Nanobody mutations against a Rhodospirillales acyl carrier protein

The nanobody covered a surface of the Rhodospirillales acyl carrier protein where the N-terminal stretch, the end of an internal helix and the C-terminal tail came together. All structures here were computed models, and the binding outcomes were predictions drawn from them, not measurements.

Target sequence: MLPLQDIRTGVVTALARTTDAPETGVNLSGTLDQLGVDSLAFLRLKLILEKTFGVGLPDDFGDRLATGNDVVACVADALKSPVL

Starting nanobody, numbered sequentially rather than by an antibody scheme: QVQLQESGGGLVQAGGSLRLSCAASGTISGIVATGWYRQAPGKERELVAGINFDGDTKYADSVKSRFTISRDNAKNTVYLQMNSLKPEDTAVYYCAAHTFLGGGTTYWGQGTQVTVSS

Co-folded model of the target and the binder:
């Protein structure tokens, strides 16, 4: 019911906010490094995603993420257990 | 931008049933999840049940098998069916809806009292 495109839109917004970049420059096929997300920025990304989608993300959230699309998949999985 | 109106609360004897309703209006297209919280006197507000946009559900351990959350998309309404009620279920029940719009916002209803007498 929430389309995958809406999840992608929310993740693009979160990435743009994390990196202070325009949304039009966010390519989800890019690696987190290419998107401007270093280790410290990743902590901000996690918090922004949790607030945006109302989900809890695990402490090891970023350990195996390579690309923006991996972030989308992780958020989609977290939405299966709504925590508000 | 999202308004939530709760109904269905009241007084019921232990073992009885109630159905709570939460009707949503306004800018509802961004809602990712809707749920019910409760707050008993002297306790923190706790999640009772939630339902996401895809129909996946979550329940507090204390209400599993007795409570069922469901959604009627045609009416933009989420229900909490409460069976086998216990005095420990006595609380104010709040509907909450979370939207991803505007960077994430949770809207709350005003609450409806549920009182379970022994």
């Amino acid at each position: 019911m929430l389309p995958l495109q809406d999840i992608r839109t929310g993740v693009v917004t979160a990435l743009a906010r994390t990196t202070d970049a325009p949304e039009t420059g966010v390519n989800l096929s890019g690696t987190l490094d290419q998107l401007g997300v270093d280790s410290l920025a990743f902590l901000r990304l996690k918090l922004i995603l949790e607030k945006t989608f109302g989900v809890g993300l695990p402490d090891d959230f970023g350990d195996r993420l390579a690309t923006g699309n991996d972030v989308v998949a992780c958020v989609a999985d977290a939405l299966k257990s709504p925590v508000l | 931008q999202v308004q939530l109106q709760e109904s269905g609360g009241g007084l019921v004897q232990a073992g009885g049933s109630l159905r709570l309703s939460c009707a949503a209006s306004g800018t509802i297209s961004g809602i990712v999840a809707t749920g019910w919280y409760r707050q008993a006197p002297g306790k923190e507000r706790e999640l009772v049940a939630g339902i996401n946009f895809d129909g996946d559900t979550k329940y507090a351990d204390s209400v599993k098998s007795r409570f069922t959350i469901s959604r009627d998309n045609a009416k933009n309404t989420v229900y909490l069916q409460m069976n086998s009620l216990k005095p420990e279920d006595t609380a104010v029940y709040y509907c909450a809806a979370h939207t991803f719009l505007g960077g994430g916002t949770t809207y709350w209803g005003q609450g409806t009292q549920v009182t379970v007498s022994s």

At the start, the binder's CDR3 lay against target K51 to G54, CDR2 reached both ends of the target chain, and framework Y37 hydrogen-bonded to the tail. Each variant was made from, and compared with, the best design so far, called the incumbent.

G50V in CDR2 ranked lower, and the starting design was kept. The glycine had only grazed target P82. Valine added bulk near the tail, but the variant had no reliable pose from which to read a cause.

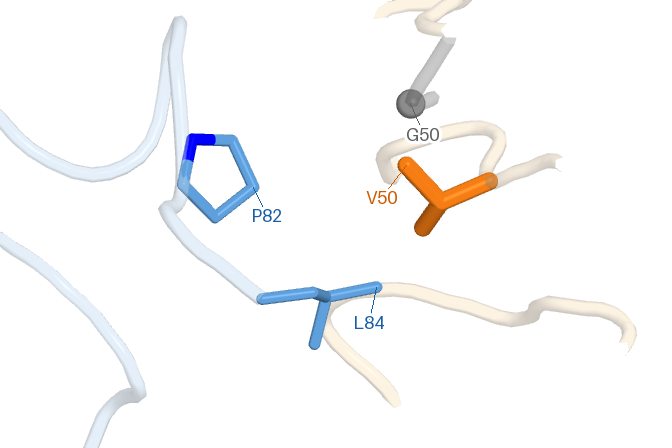
G50V is shown with target P82 and L84, the old residue in gray, the new in orange and the target's in blue. In every panel, a dashed line is a polar contact in that particular model; the description keeps to bonds found in a majority of the models.

D56N in CDR2 increased predicted affinity and became the incumbent. Aspartate had rested against target K80, whereas asparagine hydrogen-bonded to that residue's backbone. An amide can donate a hydrogen bond where a carboxylate cannot, which may explain the gain.

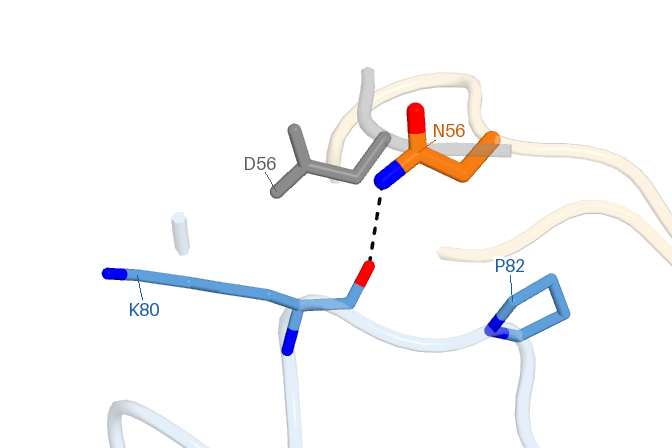
D56N is shown with target K80 and P82.

H98Y, T99S and G102D, all in CDR3, together ranked far lower and were dropped. H98 had bonded to the backbone of target K51 and T52, while T99 brushed target T52 and G102 had no steady partner. The variant could not be placed reliably. Losing the histidine was a plausible cause, though this variant did not isolate it.

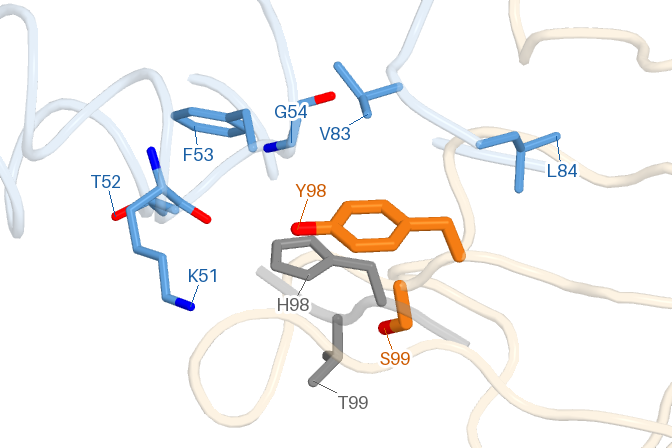
H98Y and T99S are shown with target K51 to G54, V83 and L84.

Pairing I31F in CDR1 with T99S ranked higher, and both were carried forward. Before and after, position 31 only skimmed target L2 and position 99 target T52, so the contacts did not explain the gain. Serine's acceptance here pointed to H98Y or G102D in the previous loss.

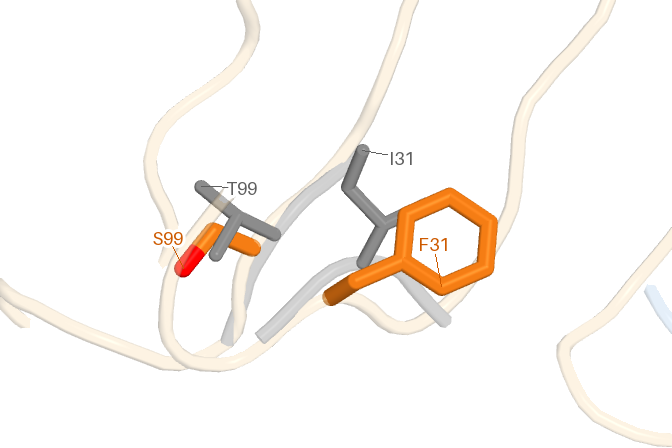
I31F and T99S are shown with no target residue close enough to draw.

The CDR2 combination of G50V, F53H and D54L increased predicted affinity and became the incumbent. V50 packed against target P82 and L84. H53 kept the old ring's contacts with target M1 and L2 and exchanged P3 for L79. L54 lay against target K80, giving up the aspartate's bond to the M1 backbone. Binder N56 also gained contact with target P82, and binder F100 with target L2. Since G50V alone had ranked lower, its effect may have depended on the surrounding residues, and no single mutation could be credited.

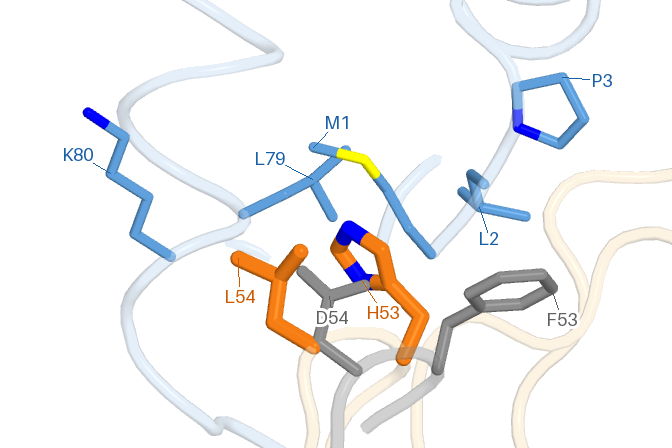
F53H and D54L are shown with target M1, L2, P3, L79 and K80.

With V32I in CDR1, predicted affinity decreased, so valine stayed. Valine had packed against target L79, while isoleucine met target F53 instead. Both side chains are hydrophobic, suggesting that the difference lay in size and fit.

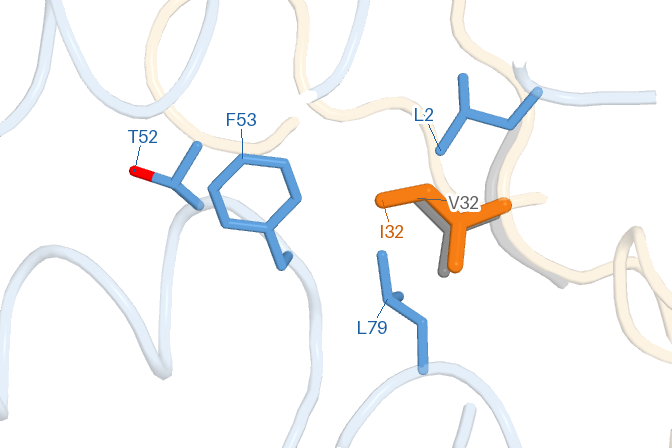
V32I is shown with target L2, T52, F53 and L79.

A33S in CDR1 ranked lower and was discarded. Both residues made only glancing contact with target V83 and L84. A hydroxyl may have been unwelcome beside these nonpolar residues, but the contacts showed no difference.

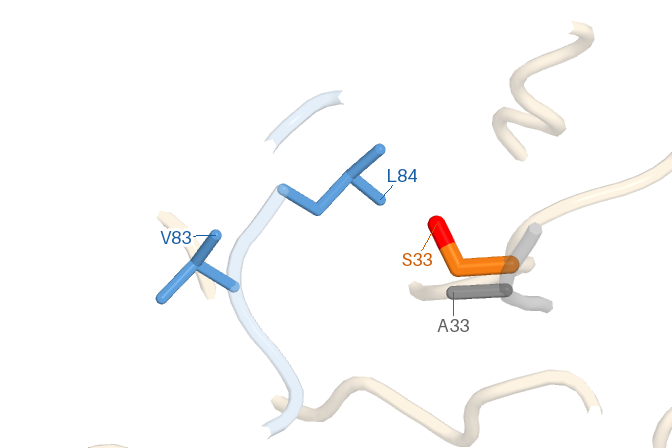
A33S is shown with target V83 and L84.

V50L in CDR2 with G103Q in CDR3 decreased predicted affinity sharply, and neither was kept. V50 had sat against target P82 and L84, and the G103 backbone had bonded to target K51. No dependable pose emerged, and either larger side chain could have caused crowding.

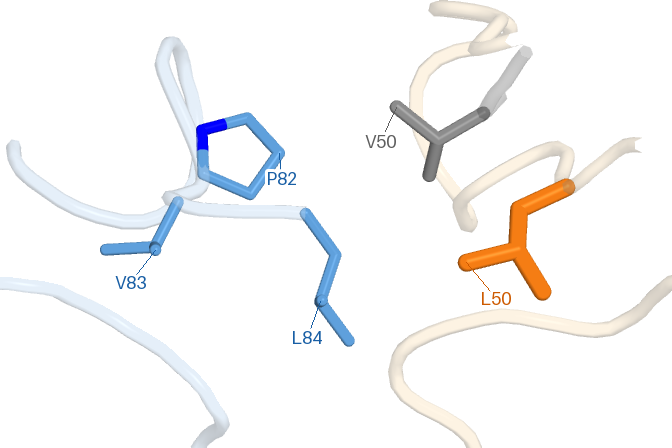
V50L is shown with target P82, V83 and L84.

H98N ranked far below the incumbent, which was retained. Histidine had hydrogen-bonded to the backbone of target K51 and T52 while lying against target F53 and G54, and without it the modelled complex was uncertain. Asparagine can also form hydrogen bonds, but it probably lacked the ring's reach and packing surface at this helix end.

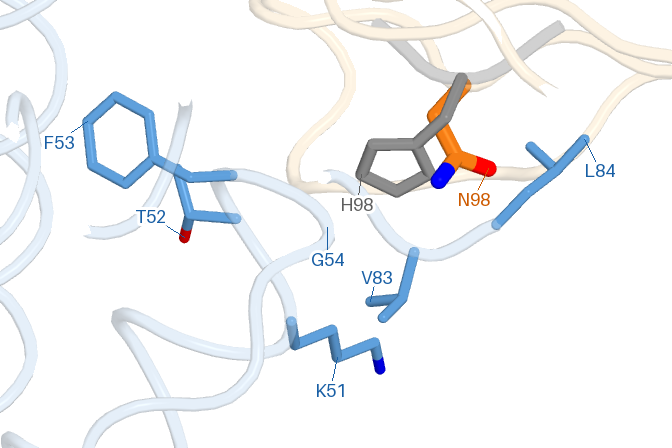
H98N is shown with target K51 to G54, V83 and L84.

G104S in CDR3 brought a large decrease in predicted affinity and was rejected. The glycine backbone had bonded to target K51, and the variant had no reliable placement. Glycine permits close approaches and unusual backbone angles, either of which even serine might have prevented.

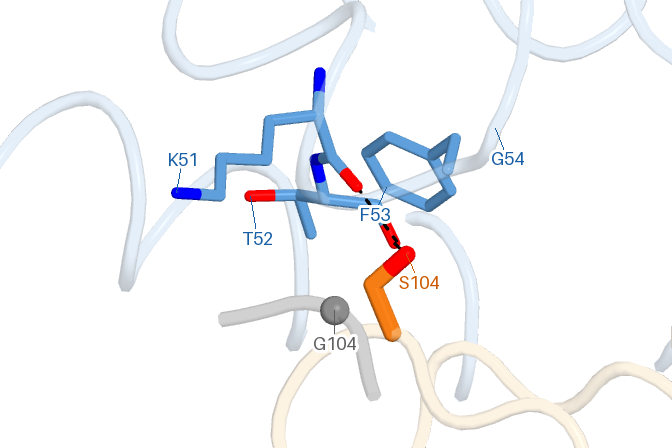
G104S is shown with target K51 to G54.

F100M in CDR3 ranked higher and was adopted. Methionine kept the ring's contacts with target L2, D6, T52 and F53 but no longer met G10. Meanwhile, binder H53 gained a bond to the backbone of target L2 and lost contact with L79. A flexible hydrophobic chain may have fitted this patch more easily than a rigid ring.

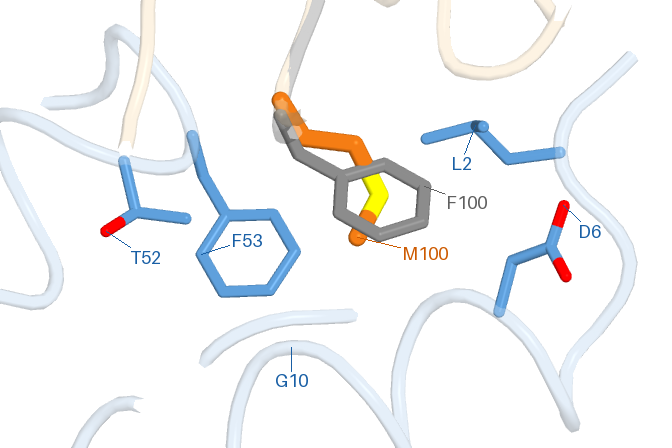
F100M is shown with target L2, D6, G10, T52 and F53.

The variant carrying A33G, G103K and G104E ranked far lower and was set aside. A33 had lightly touched target V83 and L84, whereas both CDR3 glycines had bonded to target K51. Long, charged side chains may have disrupted that loop, although no trustworthy pose was found and the mutations' effects could not be separated.

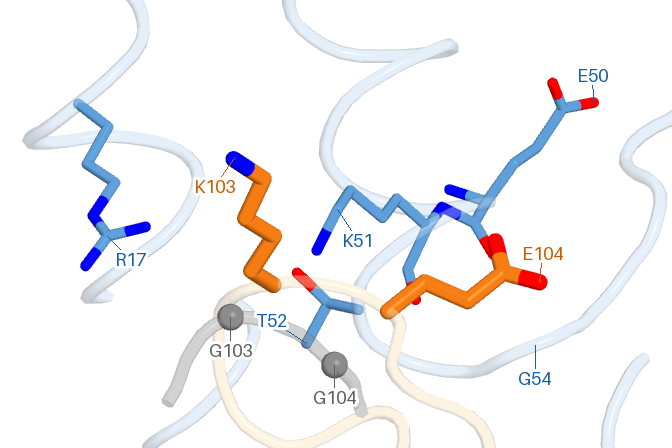
G103K and G104E are laid onto the earlier design's pose beside target R17, E50, K51, T52 and G54.

M100K decreased predicted affinity steeply, so methionine remained. Its packing against target L2, D6, T52 and F53 gave way to an uncertain pose. Although target D6 offered a possible salt bridge, placing a charge against the leucine and phenylalanine probably cost more than that could repay.

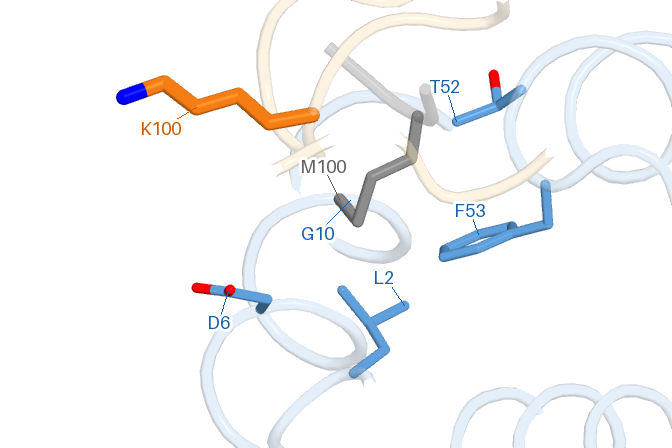
M100K is shown with target L2, D6, G10, T52 and F53.

T34R in CDR1 ranked lower and was not kept. Arginine, like threonine, hardly reached target L84. Elsewhere, binder V32 lost contact with target L79 and binder H98 lost a bond to the backbone of target G54, while binder H53 gained packing and a backbone bond at target L79. The long side chain may have shifted the interface unfavorably.

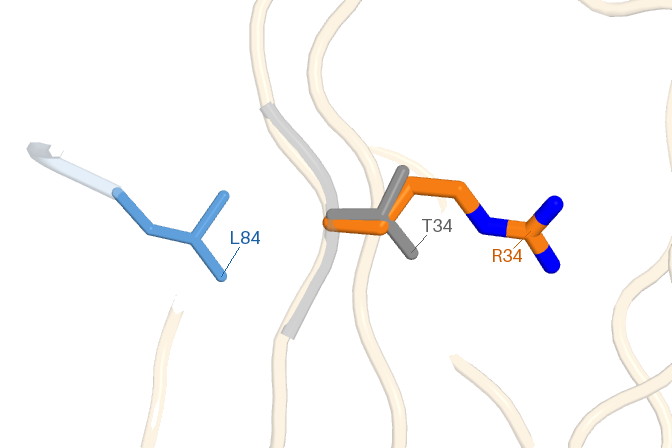
T34R is shown with target L84.

Under G103P, predicted affinity decreased and the incumbent stood. Proline leaned against target R17, but the glycine's backbone bond to target K51 was gone. Proline has no backbone amide hydrogen and restricts loop shape, and either property could have accounted for the loss.

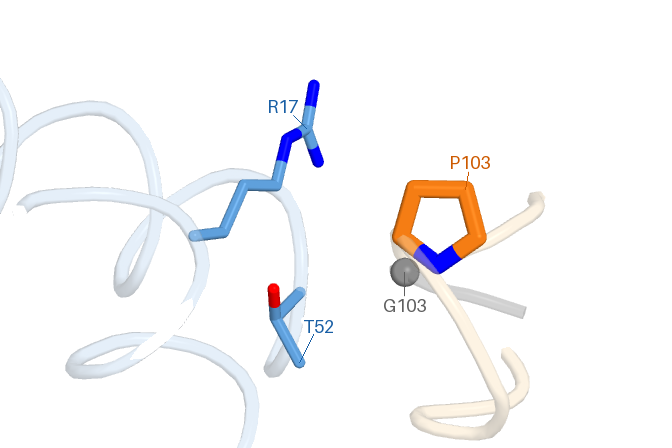
G103P is shown with target R17 and T52.

M100N ranked far lower and was dropped. Methionine had nestled among target L2, D6, T52 and F53, but the asparagine variant could not be positioned with confidence. Together with the lysine result, this suggested a need for a hydrophobic side chain.

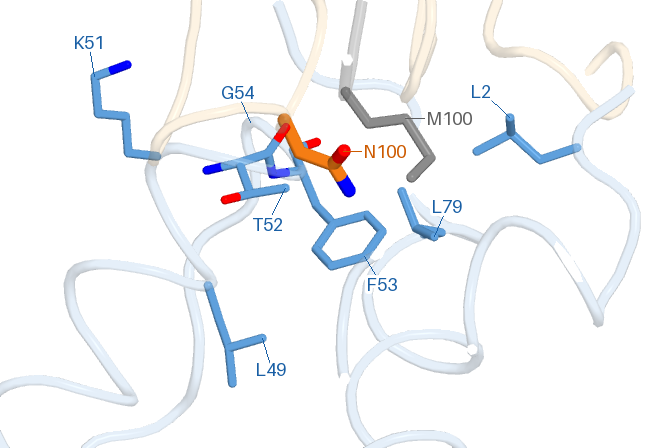
M100N is laid onto the earlier design's pose beside target L2, L49, K51 to G54 and L79.

I28T in CDR1 increased predicted affinity and became the incumbent. The mutation replaced a hydrophobic side chain with a smaller, polar one. Neither had a lasting contact with the target, so the interface offered no explanation.

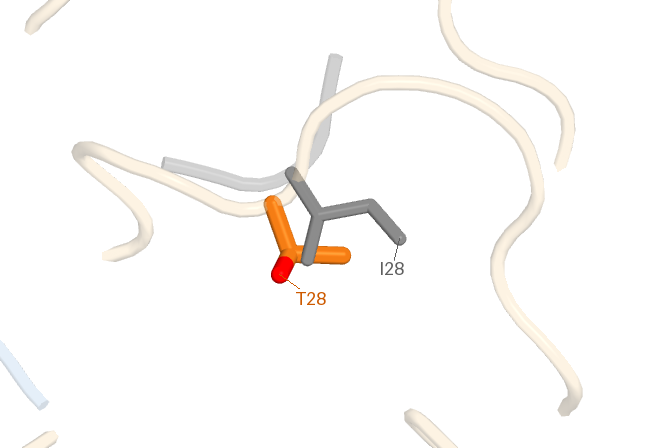
I28T is shown with no target residue close enough to draw.

G104H ranked far lower, leaving glycine in place. Where the glycine backbone had bonded to target K51, histidine yielded no convincing arrangement. Small serine and bulky histidine had both fared poorly, which suggested little tolerance for any side chain here.

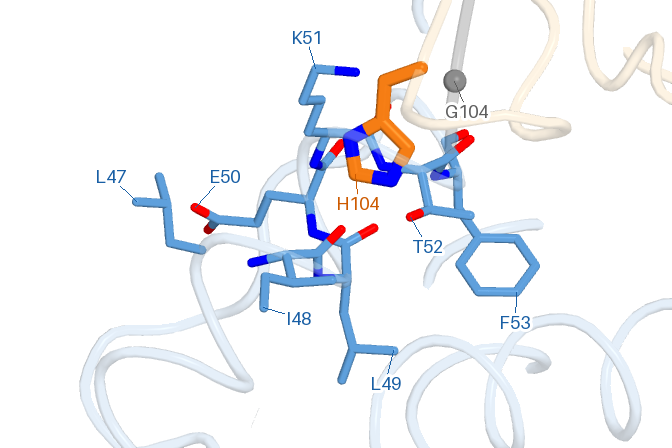
G104H is laid onto the earlier design's pose beside target L47 to F53.

The best design overall carried I28T, I31F, G50V, F53H, D54L, D56N, T99S and F100M. It ranked far higher than the start, and its interface was predicted with confidence.

Final nanobody: QVQLQESGGGLVQAGGSLRLSCAASGTTSGFVATGWYRQAPGKERELVAVINHLGNTKYADSVKSRFTISRDNAKNTVYLQMNSLKPEDTAVYYCAAHSMLGGGTTYWGQGTQVTVSS

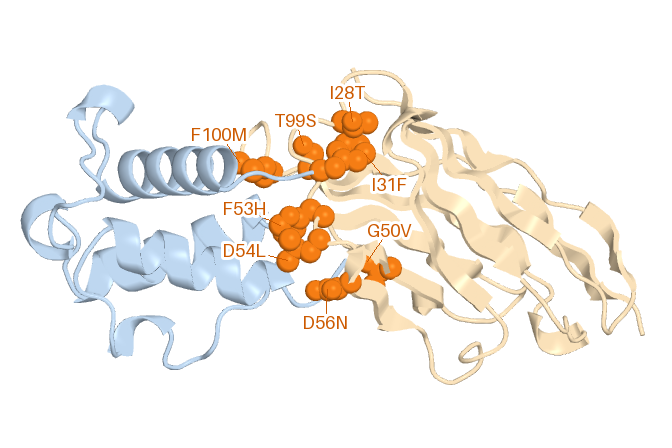
The final complex is shown with the target pale blue, the binder pale orange and side chains that differ from the start as orange spheres.

The predictions favored a binder that held the target's internal helix end through backbone hydrogen bonds. This meant histidine at binder position 98, bonding to target K51, T52 and G54, and glycines at 103 and 104, bonding to target K51. At position 100 they favored a hydrophobic side chain against target L2, D6, T52 and F53, with methionine ahead of phenylalanine.

Around the target's C-terminal end, the preferred design combined packing by binder V32, V50, L54 and K58 with hydrogen bonds from binder Y37, N52 and N56 to the target backbone, while binder H53 covered target M1 and L2. An amide ranked above an acid at position 56, but V50, H53 and L54 were supported only as a group, and Y37, N52 and K58 were never varied. The predictions argued against replacing binder H98, G103 or G104, against polar or charged residues at 100, and against extra bulk at 32, serine at 33 or arginine at 34.